# A nanobody against the trigger factor PPIase domain

The target is the FKBP-type PPIase domain of *Synechococcus* sp. trigger factor: GDVAVVSFSGVFSDDKSAIEGGSANGLDVELEEGRMISGFVEGVVGMKPGDKKDVDCQFPDDYPEETCRGRKALFSISLDELKGRELP

The starting nanobody, numbered sequentially like the target, is: QVQLQESGGGLVQPGGSLRLSCAASGSISNIYLAGWYRQAPGKQREPVAISSRSGNLYYAEPVKGRFTISRDNAQNKVYLQMNSLKPEDTAVYYCWLLEFPSPGDSWGQGTQVTVSS

Modelled complex:
């Protein structure tokens, strides 16, 4: 599968509060179903380098971190780079 | 999948110290939370110490002032320094991490810590 290099930041959809520690710059993300929370990979698929997109995501009801558990989030995602590589 | 392997457990007398180590390997993308849980016989697994990416440290009340969590990013290791150990600290200690924004966490196999005279 392809690897996307993304930068993102997220807020909770209900109160627009920032998700603590919920941002990254230049993160390699494998574009594989189930690798990330619901909506995230789906939102990145089809983006081109330089694109920015607001992506609706859903944390699972059993998410290990309590403040995110079961909540909806809006991630502002920038696609920095697309990489094609063979997975190990 | 990230693979986690704990070490450093053992038998120690009350008042003693142990340093737990956790080695992380495999495909690791973005560690959001890393830490340690423990499970005593007949009890549910509970958080002990968690280091967040935002700079916050969580320690369970019974271990505050006695335990210190730390990381070695170059070696992909997480440590738990346990001082002034008490019999009630006896448990299996599990390394734990959460990648963000992955849907779930990763667990080690556990290392036994026994505090007894």

Every structure and outcome here is predicted, and none is measured.

## CDR3 and the hydrophobic pocket

The first mutant combines Y32D, L98H and S102Y. Binder Tyr32 hydrogen-bonds to the target's Glu20 backbone and lies against Gly21 and Glu65, Leu98 rests on target Tyr63 and Pro64, and Ser102 grazes target residues 35–37 and Tyr63. Affinity is estimated to be lower than the parent sequence's. No reliable pose emerges, so blame is hard to assign.

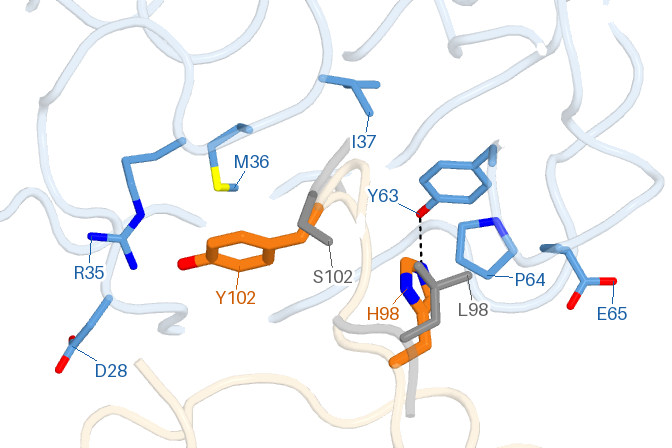
S102Y and L98H near target Arg35, Tyr63 and Pro64, with old side chains gray, new ones orange and target residues blue. Only one of the repeated predictions is pictured each time, with dashes for its possible hydrogen bonds; a bond that most other predictions lack is treated as absent in the text.

Next come S27R, P101Y and S102W. Both serines are peripheral, but binder Pro101 sits among target Phe8, Met36, Ile37 and Phe40, with a backbone hydrogen bond to Ile37. Predicted binding is diminished. The pose is uncertain; tyrosine may be too large for this pocket.

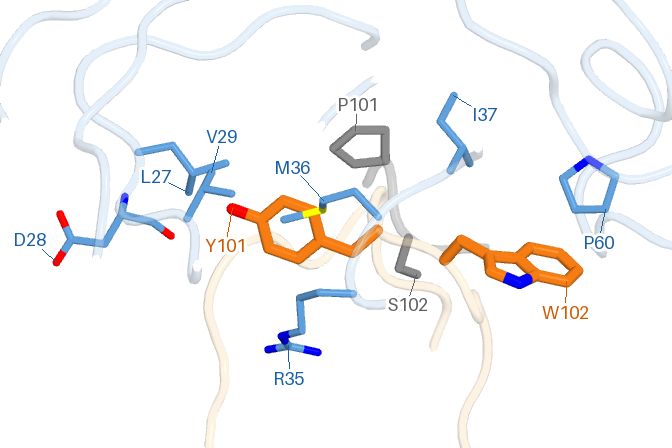
P101Y and S102W, laid onto the earlier design's pose, near target Arg35, Met36 and Ile37.

L98H, P101L and P103L change the binder's contacts with target Tyr63 and Pro64, the pocket, and Met36, respectively. Together they greatly improve computed affinity, and this mutant becomes the parent sequence. His98 adds a hydrogen bond to target Tyr63. Leu101 reaches further, to target Phe59 and Phe75, and its backbone bonds to Tyr63. Leu103 pairs backbones with target Arg35 and covers Arg35, Met36, Ile37 and Pro60. Leucine probably fills the space better while supplying the backbone NH that proline lacks.

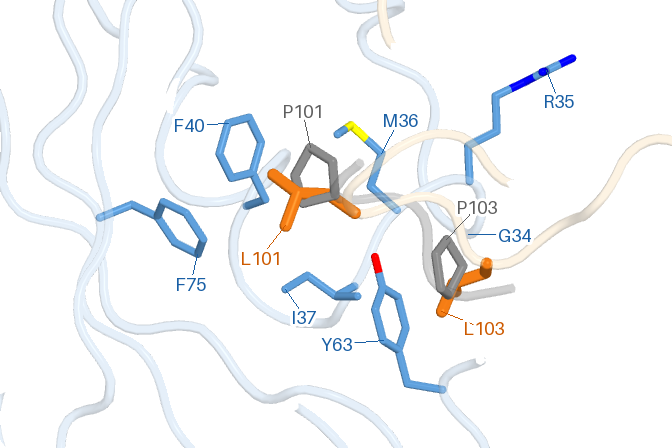
P101L and P103L among target Arg35, Ile37, Phe40 and Tyr63.

S52D, L101P and L103P replace a binder serine skimming target Glu65, along with both new leucines. The mutant is predicted to be strongly affinity-lowering. Asp52 finds no stable partner, and the backbone bonds to target Tyr63 and Arg35 vanish. This supports the leucines' importance, although the aspartate may also cost something.

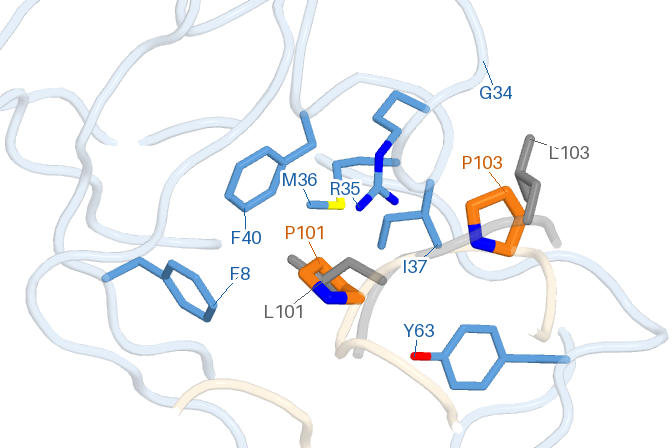
L101P and L103P among target Phe8, Arg35, Met36 and Tyr63.

## CDR1, CDR2 and the pocket rim

In S29R, N30D and H98Y, the binder's Ser29 and Asn30 start beside target Leu27, and His98 is bonded to target Tyr63. Estimated affinity falls far below the parent sequence's. The complex cannot be placed reliably, leaving the cause open.

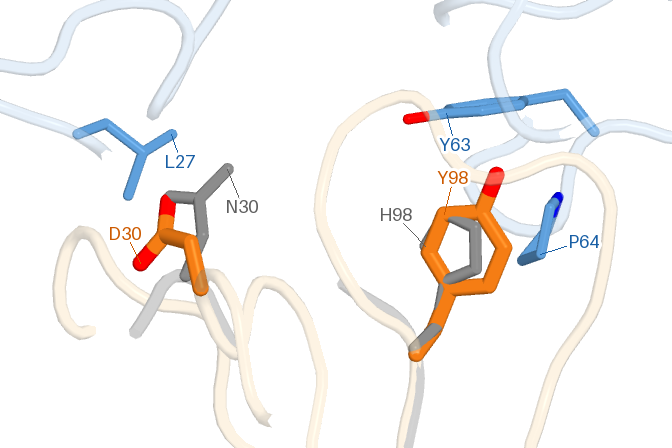
H98Y and N30D near target Leu27, Tyr63 and Pro64.

N30Y, S54G and L103F alter binder residues touching target Leu27, Glu20 and the Arg35–Ile37 stretch, respectively. Modelled binding is much diminished. Tyr30 gains hydrogen bonds to the target backbone at Gly21 and Ser23, but Gly54 nearly lets go of Glu20, and Phe103 loses Met36 and Pro60. Binder Phe100 and Leu101 also lose contacts, suggesting that the central fit suffers.

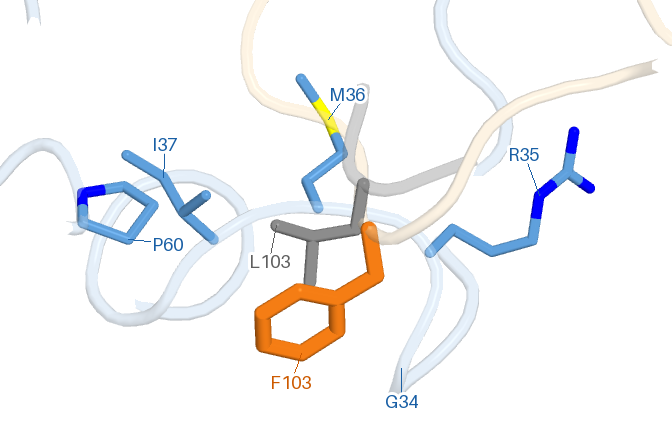
L103F beside target Gly34, Arg35, Ile37 and Pro60.

With N56Y, F100M and G104I, binder Asn56 and Gly104 only brush target Glu20 and Arg35, whereas Phe100 nestles among target Phe8, Ile19, Gly22, Phe59 and Phe75. The substitutions sharply weaken predicted affinity. No dependable pose results; flexible methionine may be a poor stand-in for a ring among aromatics.

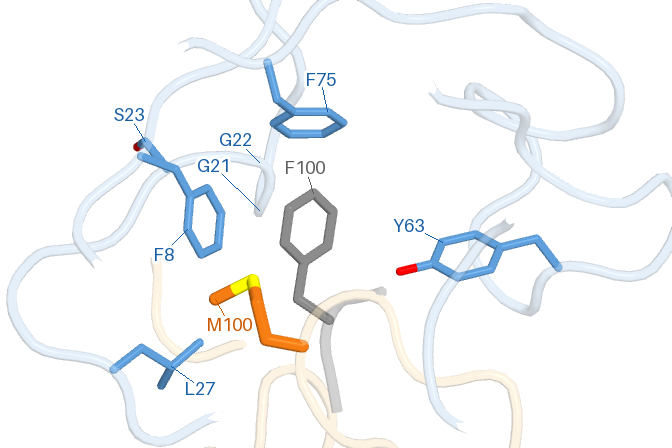
F100M near target Phe8, Gly22 and Phe75.

S52T, N56R and E99D change binder residues in faint contact with target Glu65, Glu20 and Tyr63, respectively. The prediction classes this mutant as affinity-lowering. Arg56 forms salt bridges with target Glu20 and Glu65, and the other two stay marginal, so the contacts do not explain the loss.

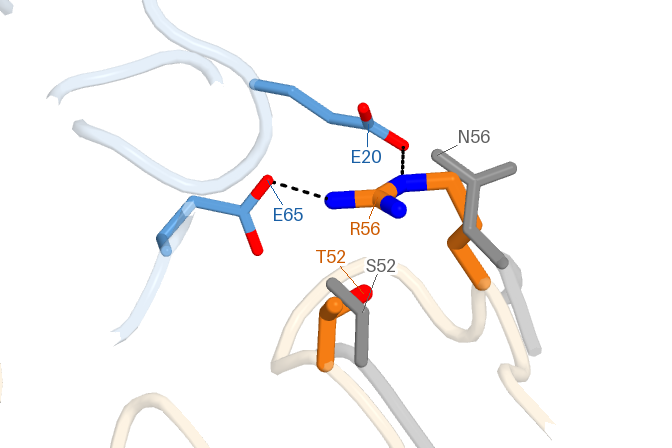
N56R and S52T near target Glu20 and Glu65.

A34M, R53K and H98P replace binder Ala34, which has no lasting contact, Arg53, bonded to the target's Gly21 backbone, and His98. Affinity is estimated to be far below the parent sequence's. The pose is unresolved, but proline cannot reproduce histidine's hydrogen bond and could distort CDR3.

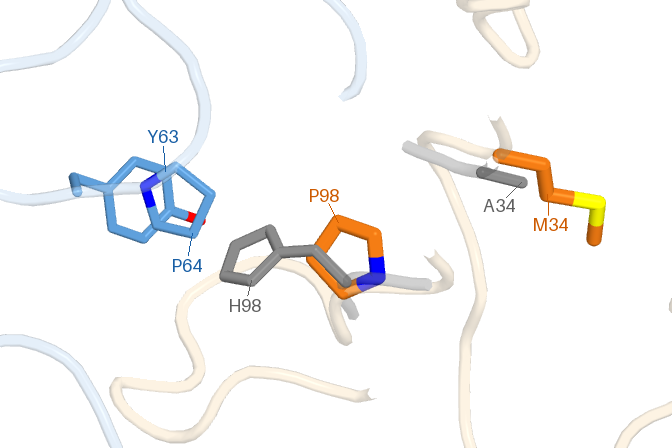
H98P and A34M near target Tyr63 and Pro64.

For N30V, L33F and G104R, binder Asn30 starts on target Leu27, Leu33 on Pro64 and Glu65, and Gly104 near Arg35. Computed binding is greatly diminished. Val30 and Phe33 keep those partners. Arg104 forms a salt bridge with target Glu32 but sits close to Arg35, where repulsion is plausible. Binder Arg53 and Trp96 also lose their holds on target Gly21 and Pro64.

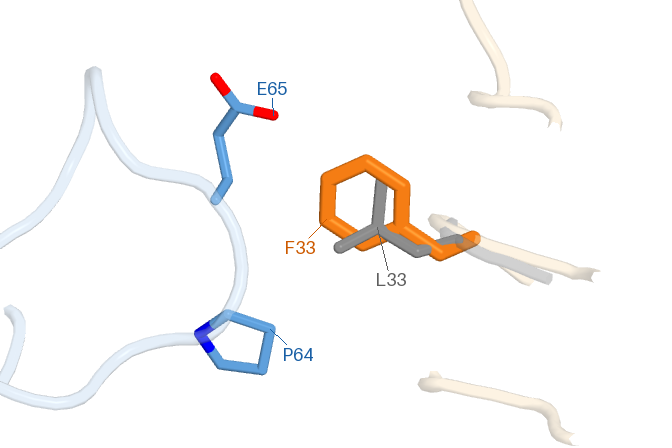
L33F against target Pro64 and Glu65.

## The aromatic contacts around target Tyr63

H98E, E99R and G104A remove the binder histidine bonded to target Tyr63, plus two residues at the fringe of the interface. They markedly weaken predicted affinity. Without a trustworthy pose, the loss of histidine's ring against target Tyr63 and Pro64 is only a suspect.

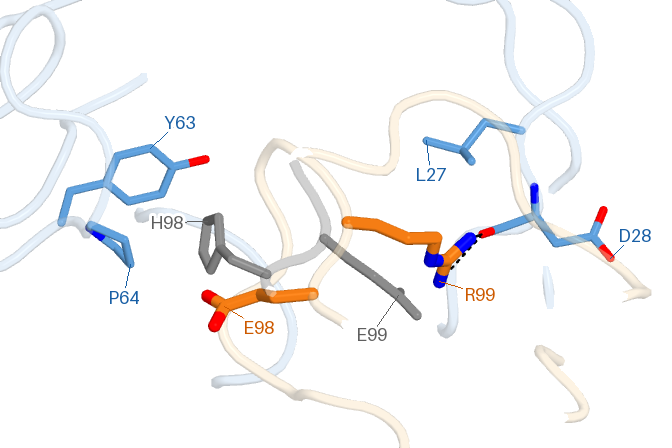
H98E and E99R near target Tyr63 and Pro64.

Y32N, H98M and L103Y change the binder's holds on target Glu20 and Glu65, Tyr63 and Pro64, and Arg35–Ile37, respectively. The mutant is computed to be strongly affinity-lowering. It has no settled pose, perhaps because separate footholds are disturbed at once.

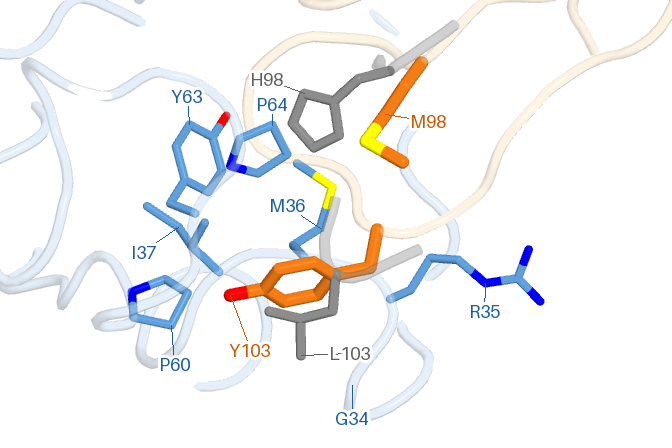
L103Y and H98M near target Arg35, Pro60 and Tyr63.

Y32A, W96F and F100Y replace binder aromatics lying on target Gly21 and Glu65, on Pro64, and in the pocket, respectively. Estimated affinity is far lower than the parent sequence's. The pose is again doubtful. The first two substitutions shrink side chains, and the third could force a hydroxyl into nonpolar surroundings.

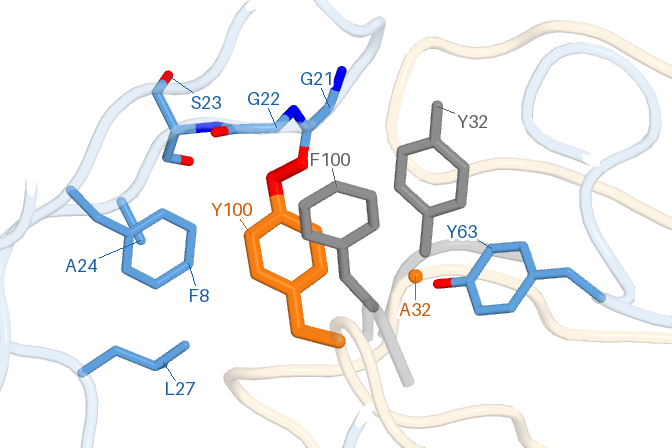
F100Y and Y32A near target Phe8, Gly21 and Tyr63.

R53S, F100T and L103Y affect the binder's bond to target Gly21, its ring in the pocket and its leucine over Met36. Predicted binding is much diminished. No convincing pose is found; small, polar threonine would probably leave the pocket underfilled.

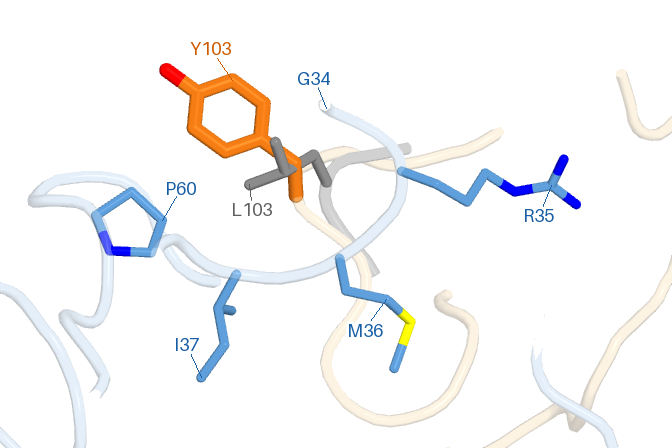
L103Y near target Arg35, Met36 and Pro60.

## Target Arg35 and the acidic edge

In R53K, S102Y and G104D, binder Arg53 starts bonded to target Gly21, while Ser102 and Gly104 hardly reach target Arg35. The combination improves predicted affinity and becomes the parent sequence. Lys53 bonds to the target's Ser23 backbone, Tyr102 lies over Arg35 and Met36, and Asp104 forms a salt bridge with Arg35. Engaging both the aliphatic stem and the charge of that arginine is the likely benefit. R53K and S102Y each appeared in an earlier losing mutant, so a group's result need not apply to every member.

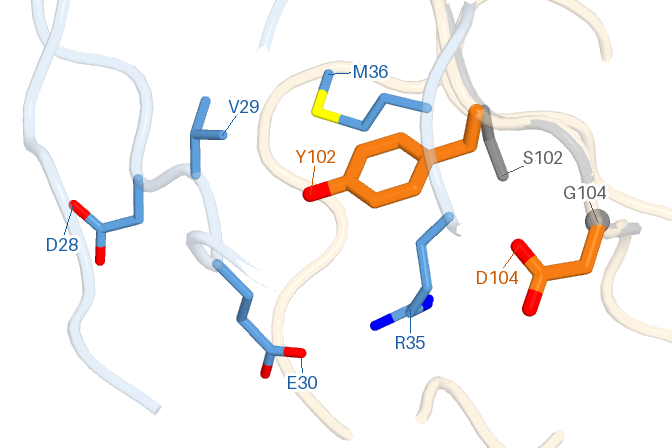
S102Y and G104D beside target Arg35 and Met36.

Y32D, S54G and E99Q replace binder Tyr32 and Ser54, both hydrogen-bonded to target Glu20, and Glu99, which grazes target Tyr63. The mutant is modelled as affinity-lowering. Both bonds disappear, and Asp32 lands near target Glu65. This acidic edge probably disfavors another negative charge.

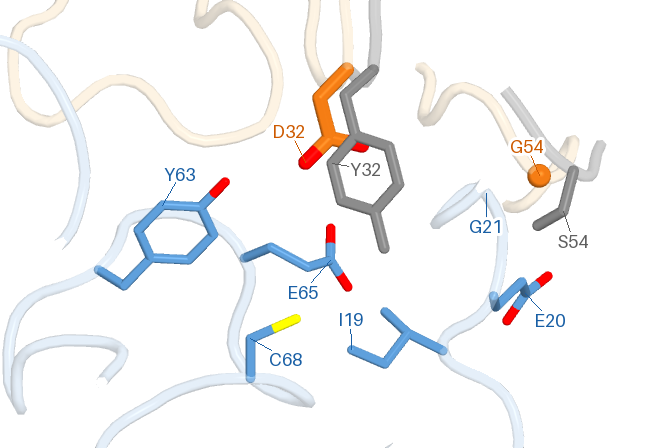
Y32D and S54G near target Glu20, Gly21 and Glu65.

K53R, L101I and Y102R change binder residues at target Ser23, in the pocket, and over Arg35 and Met36, respectively. Affinity is estimated to be below the parent sequence's. Arg53 regains the bond to target Gly21, and Ile101 keeps leucine's contacts. Arg102 brings positive charge close to target Arg35, the most apparent liability.

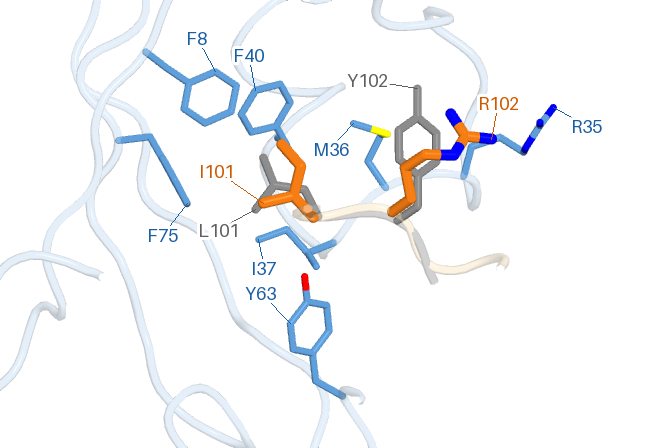
L101I and Y102R near target Arg35, Met36 and Phe40.

Y102F, L103Y and D105N replace the binder's two residues covering target Arg35 and Met36, and an aspartate skimming target Pro64. Computed binding is greatly diminished. The substituted residues keep the same partners, so the contacts offer no explanation. Every mutant with an aromatic at binder position 103 has fared poorly, although always with other substitutions present.

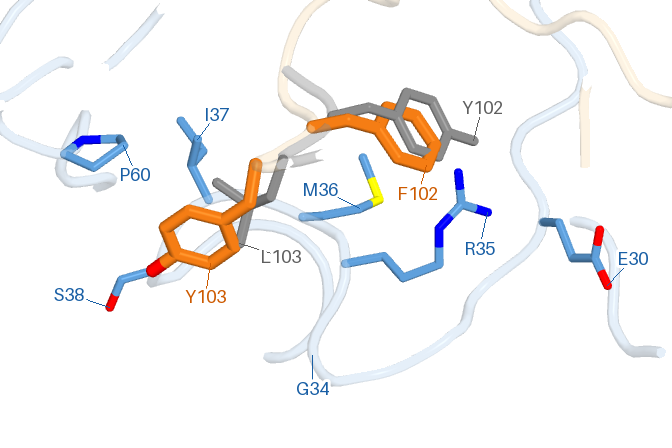
L103Y and Y102F near target Arg35, Met36 and Pro60.

## What the target wants

The best design carries R53K, L98H, P101L, S102Y, P103L and G104D. It is predicted to bind far better than the start, with moderate confidence in the interface.

Its sequence is: QVQLQESGGGLVQPGGSLRLSCAASGSISNIYLAGWYRQAPGKQREPVAISSKSGNLYYAEPVKGRFTISRDNAQNKVYLQMNSLKPEDTAVYYCWLHEFLYLDDSWGQGTQVTVSS

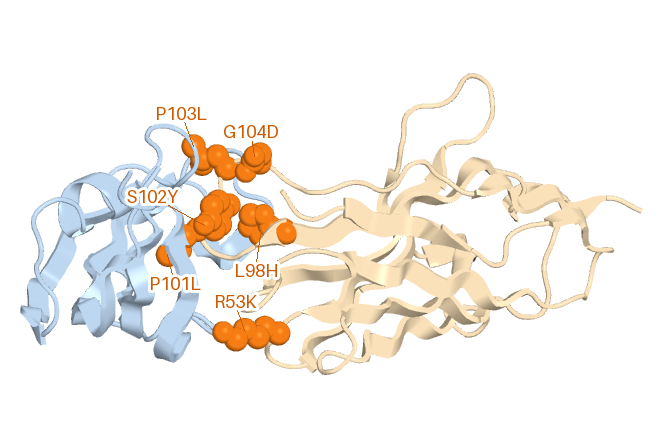
The final complex, target pale blue and binder pale orange, with side chains that differ from the start as orange spheres.

The predictions favor a CDR3 that fills the target's hydrophobic pocket with Phe100 and Leu101 and lays Leu103 along Arg35–Ile37, with backbone hydrogen bonds from both leucines. Binder His98 suits target Tyr63 and Pro64, with Trp96 and Leu33 also on that proline. Target Arg35 is best met by a ring at binder position 102 and an acid at 104. Around target Glu20–Ser23, the favored binder residues are the hydrogen-bonding Tyr32, Lys53, Ser54 and Asn56.

The predictions disfavor proline at binder positions 101 and 103, aromatics at 103, replacement of Phe100 or His98, positive charge near target Arg35, and negative charge near target Glu65. Because substitutions always came in groups, these preferences are inferences, and added hydrogen bonds or salt bridges alone do not guarantee better predicted binding.